# Fitting an antibody Fv to Coxiella burnetii GlpE

A surface that mixes exposed hydrocarbon, charged side chains and open backbone poses a chemical problem: a binder must cover the nonpolar groups while replacing the hydrogen bonds that the polar groups made with water. Such a surface was presented by the helices and loops of the thiosulfate sulfurtransferase GlpE from Coxiella burnetii.

Target sequence: MMYKQISHLEAWELVKKRDIVIADVRDQDSYEEEHIANALHLSMAKLQEYSEKADKEKPVLVYCYHGISSQSVAQHLVEQGFKEVYSLIGGFETWKAHHPTSDANKN

Starting Fv: VH: EVQLVQSGAEVKKPGASVKVSCKASGYTFTASTIHWVRQAPGQGLEWIGGIDLKKDKIIYRRKFQGRVTMTADTSTSTVYMELSSLRSEDTAVYYCAREGPFSVSYWGQGTLVTVSS VL: DVQVTQSPSSLSASVGDRVTITCRSSQSVSPRDDGNTLSWYLHKPGKAPQLLIYEISNRASGVPDRFSGSGSGTDFTLTISSLQPEDFATYYCMQNLNGRLTFGQGTKVEIK

In silico complex, binder last:
Amino acid sequence: MMYKQISHLEAWELVKKRDIVIADVRDQDSYEEEHIANALHLSMAKLQEYSEKADKEKPVLVYCYHGISSQSVAQHLVEQGFKEVYSLIGGFETWKAHHPTSDANKN
Amino acid sequence: EVQLVQSGAEVKKPGASVKVSCKASGYTFTASTIHWVRQAPGQGLEWIGGIDLKKDKIIYRRKFQGRVTMTADTSTSTVYMELSSLRSEDTAVYYCAREGPFSVSYWGQGTLVTVSS
Amino acid sequence: DVQVTQSPSSLSASVGDRVTITCRSSQSVSPRDDGNTLSWYLHKPGKAPQLLIYEISNRASGVPDRFSGSGSGTDFTLTISSLQPEDFATYYCMQNLNGRLTFGQGTKVEIK
């Protein structure tokens, strides 16, 4: 099985319509500074534990800075049995220009 | 479980070529990068190149440009590294290794290539 | 090409010692650059290299807590807080820059 790459527009619709996990795989300082609204920080170490214990039927949207390293993470989740996995094209840098983040001044 | 199984040891004369195989299993073969790394006796680890099967892109270390060719056979999930114009300095253990989200973490068992006159 | 230099080239230490190995790169590592990471490996004769630390400071699965990585910019450190007999090996740092791997020269740790 393969993950799907989706645009920030498709991802926004998905987040609004579905109960999904939004997984931020960037470093902790970047996550704390600003992240996609309601995203969980799943550092690479936390991701290993998450992939072993999580409900694999629940959809996951994975994102990084620019949408490159999130593709590898998304593929790993699919290989671990996750049924519906997305990687955000353009990463957080694209998302933050268009959609809600943890920065309340931008909502 | 991710496994990388390499072909067996080879003995070659100077000027010949060698082709080492690396059969992958336990992951989606076309979604990863495979690197080749060698270690000559008494020397450190030396990267030779990598093949990114997702992007269909190959990068060779400049030192090996023109002497190395990396190919893949998706029907057998096998990557090949061919090194030509062999010299005694090419005597080494050659490793294939998979790059995943947790760096380069899965390695083949290594293939000893001996180049002797 | 990226240059990666380790120091020391070798060291001798006793069981229980704190061991520090340093790595310097000619190309800065930034966490905000997806394709630019630094890792540490352990290598014993007759074995494949073993990943210890990825992305500067994350321990790989099954790696004991006594191993830690740190650093930023061009300077990086692997620390073994209390050396054990099984830690006798050669250690390498490795920078991955957009799919190009550069290993340091290695540091041989010998137990006295």

All structures and binding outcomes were predicted by computer, and none was measured. Binder residues are labelled VH or VL and numbered sequentially along each chain; unlabelled residues belong to GlpE. Each design was built on and compared with the reference, the best sequence so far. The first reference, the starting Fv, could not be placed reliably on GlpE.

## 1. VH F102I and VL R32T

Combining VH F102I in CDR-H3 with VL R32T in CDR-L1 lowered predicted affinity. An aromatic ring and a positive charge were removed together, but without a dependable pose neither loss could be tied to a contact.

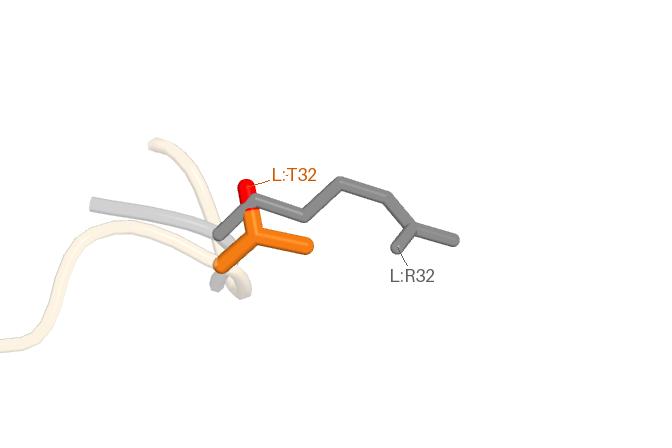
VL R32T, with the old binder laid onto the new pose, the old side chain gray and the new orange; target residues, blue elsewhere, are too distant to appear. Here and below, any dashes link polar atoms that lie close in one sampled model; the text follows the consensus of the predictions, so the two can differ.

## 2. VH A31L and K54Q

With VH A31L in CDR-H1 and VH K54Q in CDR-H2, predicted affinity stayed about the same. Adding nonpolar bulk and removing a charge left the binding mode unresolved, and the pair was not kept.

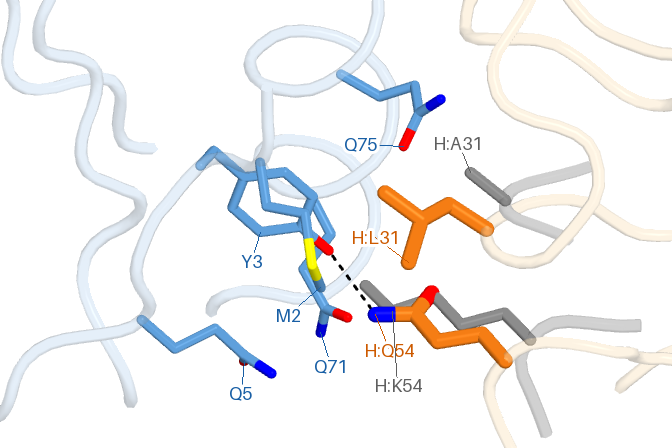
VH K54Q and A31L with target Met2, Tyr3, Gln5, Gln71 and Gln75.

## 3. VH D56G, VH S105A and VL R32D

VH D56G in CDR-H2, VH S105A in CDR-H3 and VL R32D gave lower predicted affinity. They removed a carboxylate and a hydroxyl and reversed a charge, but the uncertain model could not show which mattered.

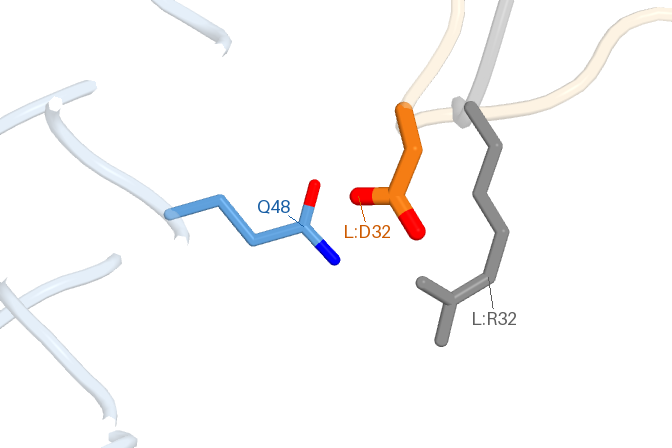
VL R32D with target Gln48, the old binder laid onto the new pose.

## 4. VL P31I

The CDR-L1 substitution VL P31I left predicted affinity essentially unchanged. Replacing proline can loosen a loop, but no reliable orientation emerged, and the reference stood.

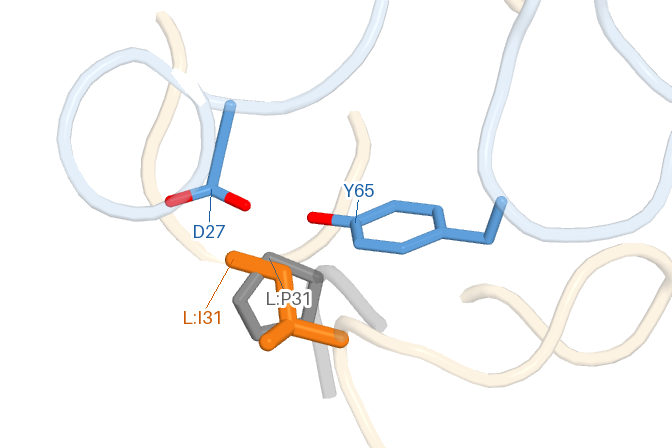
VL P31I with target Asp27 and Tyr65.

## 5. VH T28H, VL D34Y and VL S61L

When VH T28H in CDR-H1 joined VL D34Y in CDR-L1 and VL S61L in CDR-L2, predicted affinity fell. All three side chains grew, although the complex was too poorly defined to establish crowding.

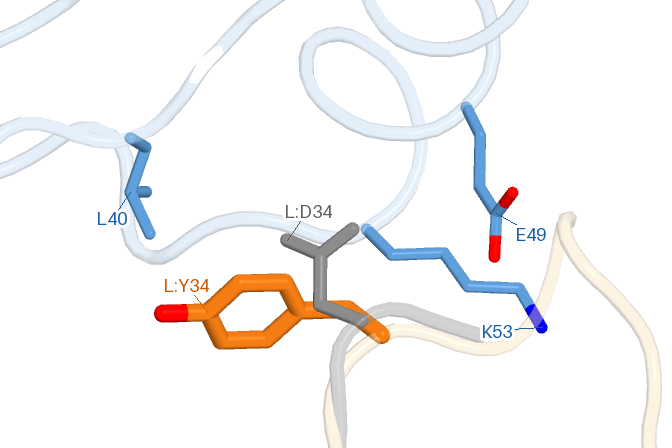
VL D34Y with target Leu40, Glu49 and Lys53, the old binder laid onto the new pose.

## 6. VH P101H and VL Y54I

VH P101H in CDR-H3 and the framework substitution VL Y54I produced lower predicted affinity. A backbone constraint and a phenolic ring were lost, with no trustworthy contacts to explain the result.

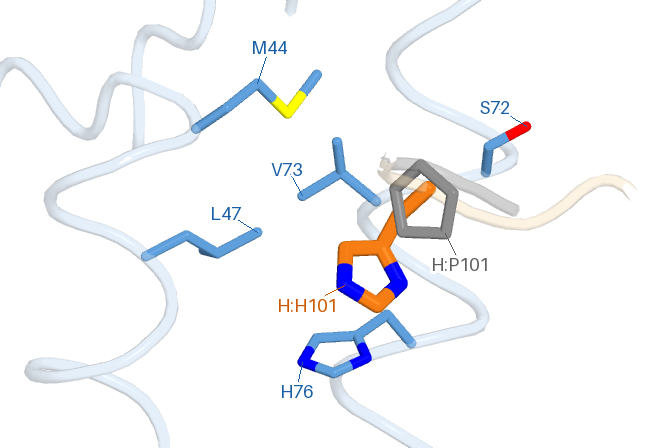
VH P101H with target Met44, Leu47, Ser72, Val73 and His76.

## 7. VH A31Q and VL R32Q

After VH A31Q and VL R32Q, predicted affinity roughly matched the reference. The neutral amides offered hydrogen bonding groups, but placement remained uncertain and neither was retained.

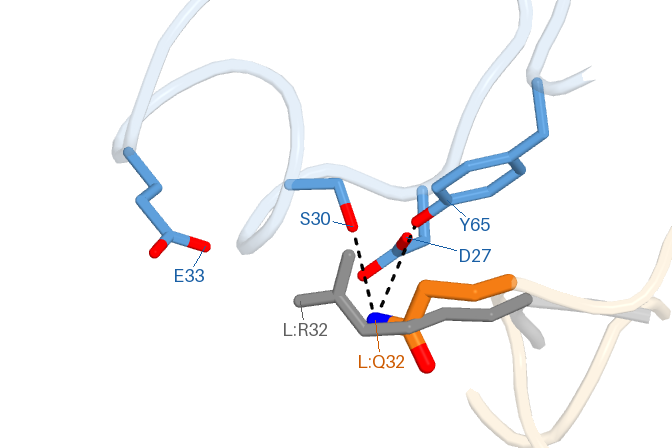
VL R32Q with target Asp27, Ser30, Glu33 and Tyr65.

## 8. VL T37S and N98G

Pairing VL T37S in CDR-L1 with VL N98G in CDR-L3 lowered predicted affinity. Both trimmed polar side chains; the structural cause of the decline was unresolved.

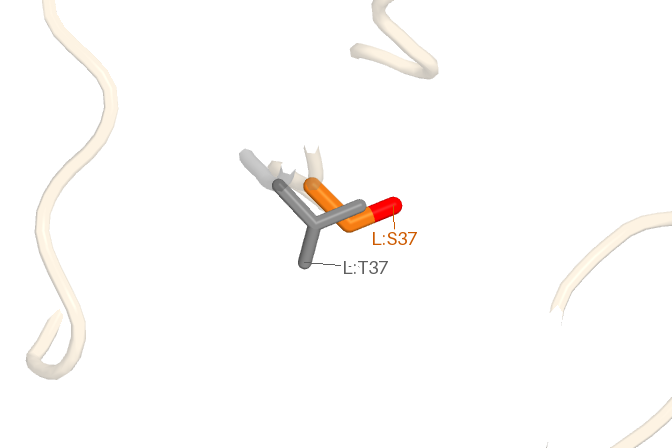
VL T37S, with no target residue near enough to draw.

## 9. VH A31G, VH S103Y and VL G99Y

For VH A31G together with VH S103Y in CDR-H3 and VL G99Y in CDR-L3, predicted affinity was lower. The design lost a methyl group and gained two large rings without acquiring an interpretable interface. The starting Fv remained the reference.

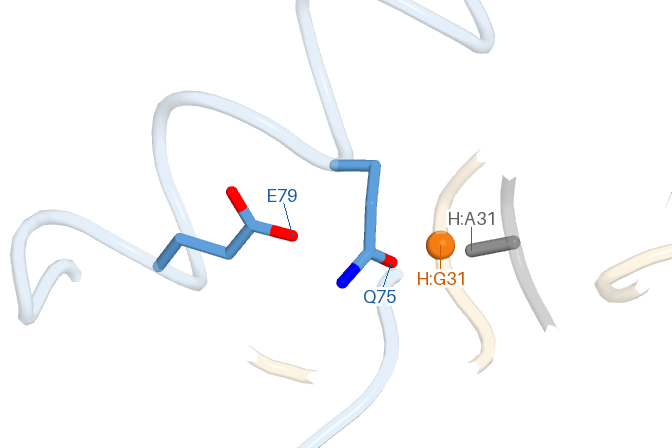
VH A31G with target Gln75 and Glu79.

## 10. VH A31G

On its own, VH A31G gave higher predicted affinity, and this design became the reference. The Fv now had a defined pose in which VH Gly31 grazed Gln75. So slight a contact hardly explained the gain; glycine may instead have helped the loop settle. The comparison with design 9 implied that one or both tyrosines had been harmful there.

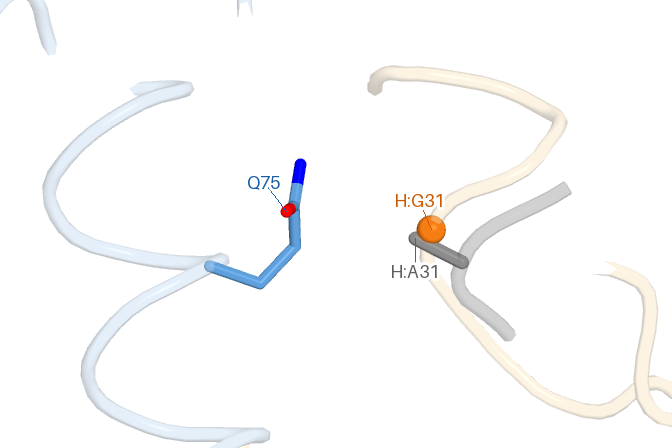
VH A31G with target Gln75.

## 11. VH K55Y and V104I

VH K55Y in CDR-H2 and VH V104I in CDR-H3 raised predicted affinity, and both were carried forward. VH Lys55 had lacked a consistent partner, whereas tyrosine hydrogen bonded to Gln5, plausibly because its rigid ring held a hydroxyl within reach. Neither residue at VH 104 made steady contact, though an indirect contribution remained possible.

Elsewhere, the backbones of VH Gly100 and VH Phe102 gained hydrogen bonds to Ser72, while the latter residue left Leu47. VH Thr28 exchanged its backbone bond to Glu79 for packing against Met2.

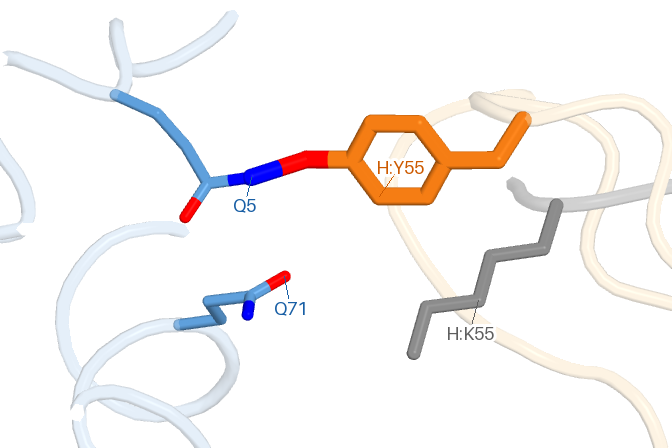
VH K55Y with target Gln5 and Gln71.

## 12. VL R32W

With VL R32W alone, predicted affinity was far lower. The arginine had formed a salt bridge with Glu33, hydrogen bonded to Ser30, and lain against Ser30 and Tyr65. With tryptophan, the Fv no longer had a reliable pose. A rigid, neutral indole presumably could not replace a flexible cation beside this acidic patch, and arginine was retained.

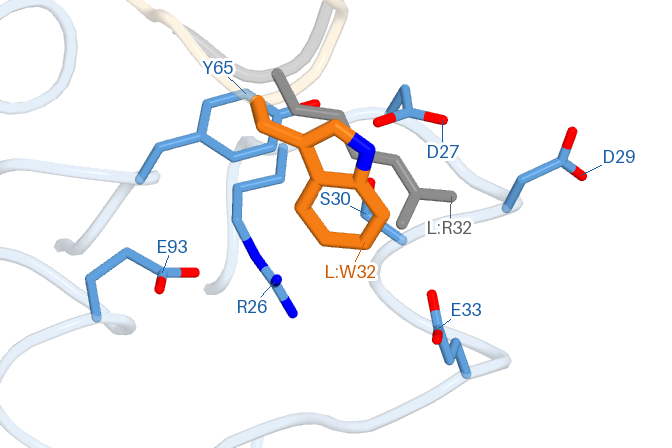
VL R32W with target residues including Asp27, Ser30, Glu33 and Tyr65.

## 13. VL D33N and D34E

The neighbouring CDR-L1 substitutions VL D33N and D34E lowered predicted affinity and were discarded. VL Asp33 had brushed Tyr65 and His66; asparagine made no lasting contact. VL Asp34 had nestled against the segment from Cys64 to Ser69, hydrogen bonding to its backbone and to the Ser69 side chain. Backbone NH groups and hydroxyls are natural partners for a carboxylate.

Glutamate kept much of this arrangement, but bonded to the backbone of Gly67 in place of Ile68. The pose shifted: VH Tyr55 lost its bond to Gln5, and VH Thr28 and VH Lys54 left Met2 for other partners. The longer acid may have displaced the Fv, although its effect was not isolated.

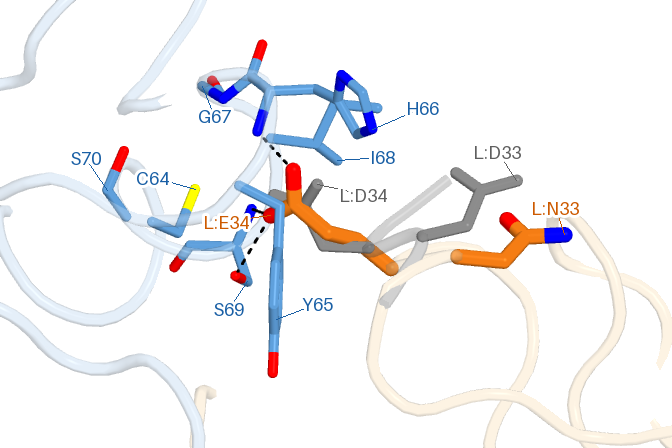
VL D34E and D33N with target Cys64 through Ser70.

## 14. VH G31A, VH S105L and VL G35D

Introducing VH G31A, VH S105L and, in CDR-L1, VL G35D gave higher predicted affinity and a new reference. The restored VH Ala31 packed against Met2 and Gln75, which glycine had only skimmed. VH Leu105 lightly touched Met44, where serine had had no steady partner, and VL Asp35 rested more fully on Ile68 than glycine had.

VH Tyr55 also gained a bond to Gln71, VL Ala60 met Met44, and VH Thr28 traded Met2 for its earlier bond to Glu79. Fuller packing probably helped, but no single substitution could be credited. Glycine at VH 31, useful in the starting Fv, was evidently dispensable here.

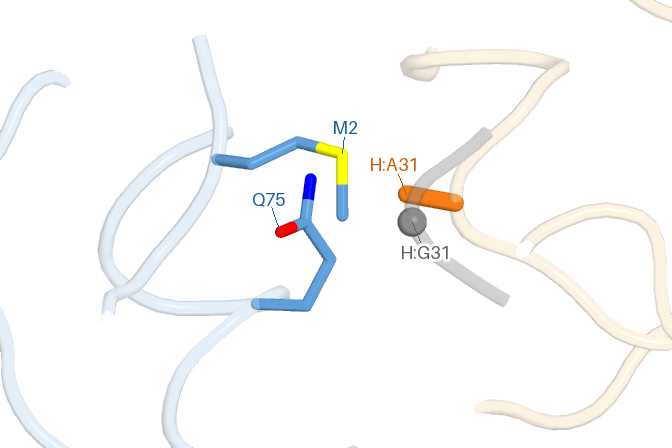
VH G31A with target Met2 and Gln75.

## 15. VH K54V, VL P31K and VL D34E

VH K54V, VL P31K and VL D34E together left predicted affinity about level, so the reference stood. Valine lost the packing of VH Lys54 against Met2 and Tyr3. VL Lys31 formed a salt bridge with Asp27 in place of proline's backbone bond to Tyr65, and VL Glu34 preserved most of the aspartate's hydrogen bonds.

VL Arg32 gained a salt bridge with Glu93 but approached the like charge of Arg26. Contacts from VH Ala31 to Met2, VH Tyr55 to Gln71 and VH Gly100 to Ser72 disappeared. Gains and losses appeared to cancel.

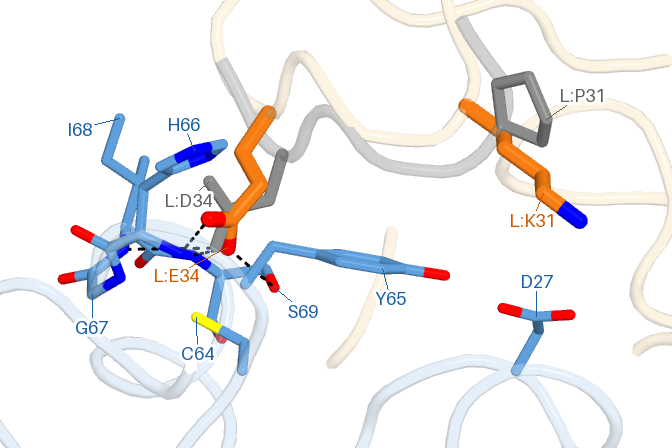
VL D34E and P31K with target Asp27 and Cys64 through Ser69.

## 16. VH Y27A and VL Y54V

After VH Y27A in CDR-H1 and VL Y54V in the framework, predicted affinity was higher, and both were kept. At VH 27, tyrosine and alanine alike only grazed Glu79. VL Val54 still packed against Met44 but lost the tyrosine's hydrogen bond to that residue's backbone. VL Ser61 switched from packing against Met44 to bonding with its backbone, perhaps compensating, while VH Phe102 moved from Ser43 to Ser69.

These contacts did not clearly explain the gain. Nor did they establish a preference for branched side chains at VL 54, since isoleucine there had accompanied a decline in design 6.

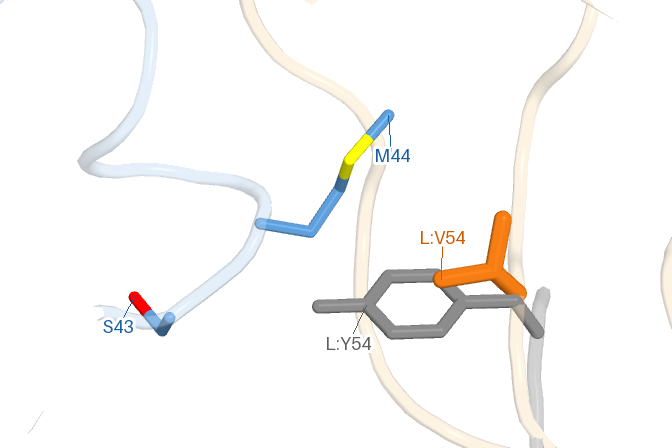
VL Y54V with target Ser43 and Met44.

## The resulting Fv and what the site favored

Design 16 was the best overall, with far higher predicted affinity than the start and an interface modelled with moderate confidence. It carried VH Y27A, K55Y, V104I and S105L, and VL G35D and Y54V.

Final Fv: VH: EVQLVQSGAEVKKPGASVKVSCKASGATFTASTIHWVRQAPGQGLEWIGGIDLKYDKIIYRRKFQGRVTMTADTSTSTVYMELSSLRSEDTAVYYCAREGPFSILYWGQGTLVTVSS VL: DVQVTQSPSSLSASVGDRVTITCRSSQSVSPRDDDNTLSWYLHKPGKAPQLLIVEISNRASGVPDRFSGSGSGTDFTLTISSLQPEDFATYYCMQNLNGRLTFGQGTKVEIK

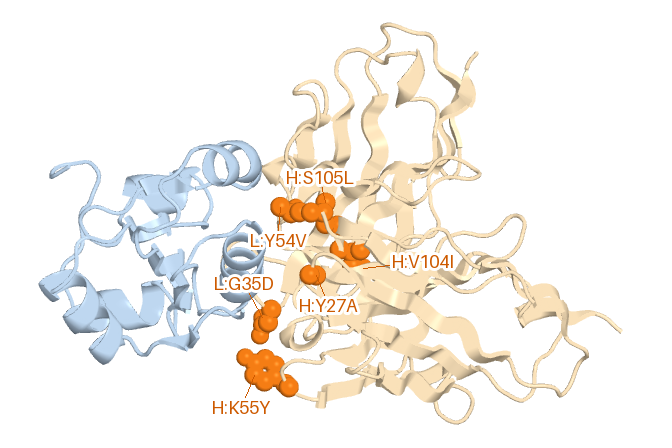
The whole final complex, with GlpE pale blue, the Fv pale orange and side chains that differ from the start as orange spheres.

The predictions favored a nonpolar CDR-H3 tip, with VH Pro101 against Leu47, Val73 and His76, and VH Phe102 against Val25, Met44, Ser69 and Val73. Further packing came from VH Ala31 and VH Lys54 at Met2, VL Val54 at Met44 and VL Asp35 at Ile68.

Around this packing, the favored side chains were polar: a long cation at VL 32 for Glu33, a carboxylate at VL 34 for the backbone around His66, and a tyrosine at VH 55 for Gln5 and Gln71. VH Arg98 paired with Glu79, while the small hydroxyl residues VH Thr28 and VL Ser61 added hydrogen bonds.

The clearest substitution to avoid was tryptophan at VL 32. More tentatively, because they were changed only in combinations, the predictions favored keeping VH Pro101, VH Phe102 and VL Asp34, and avoiding the pair of tyrosines at VH 103 and VL 99.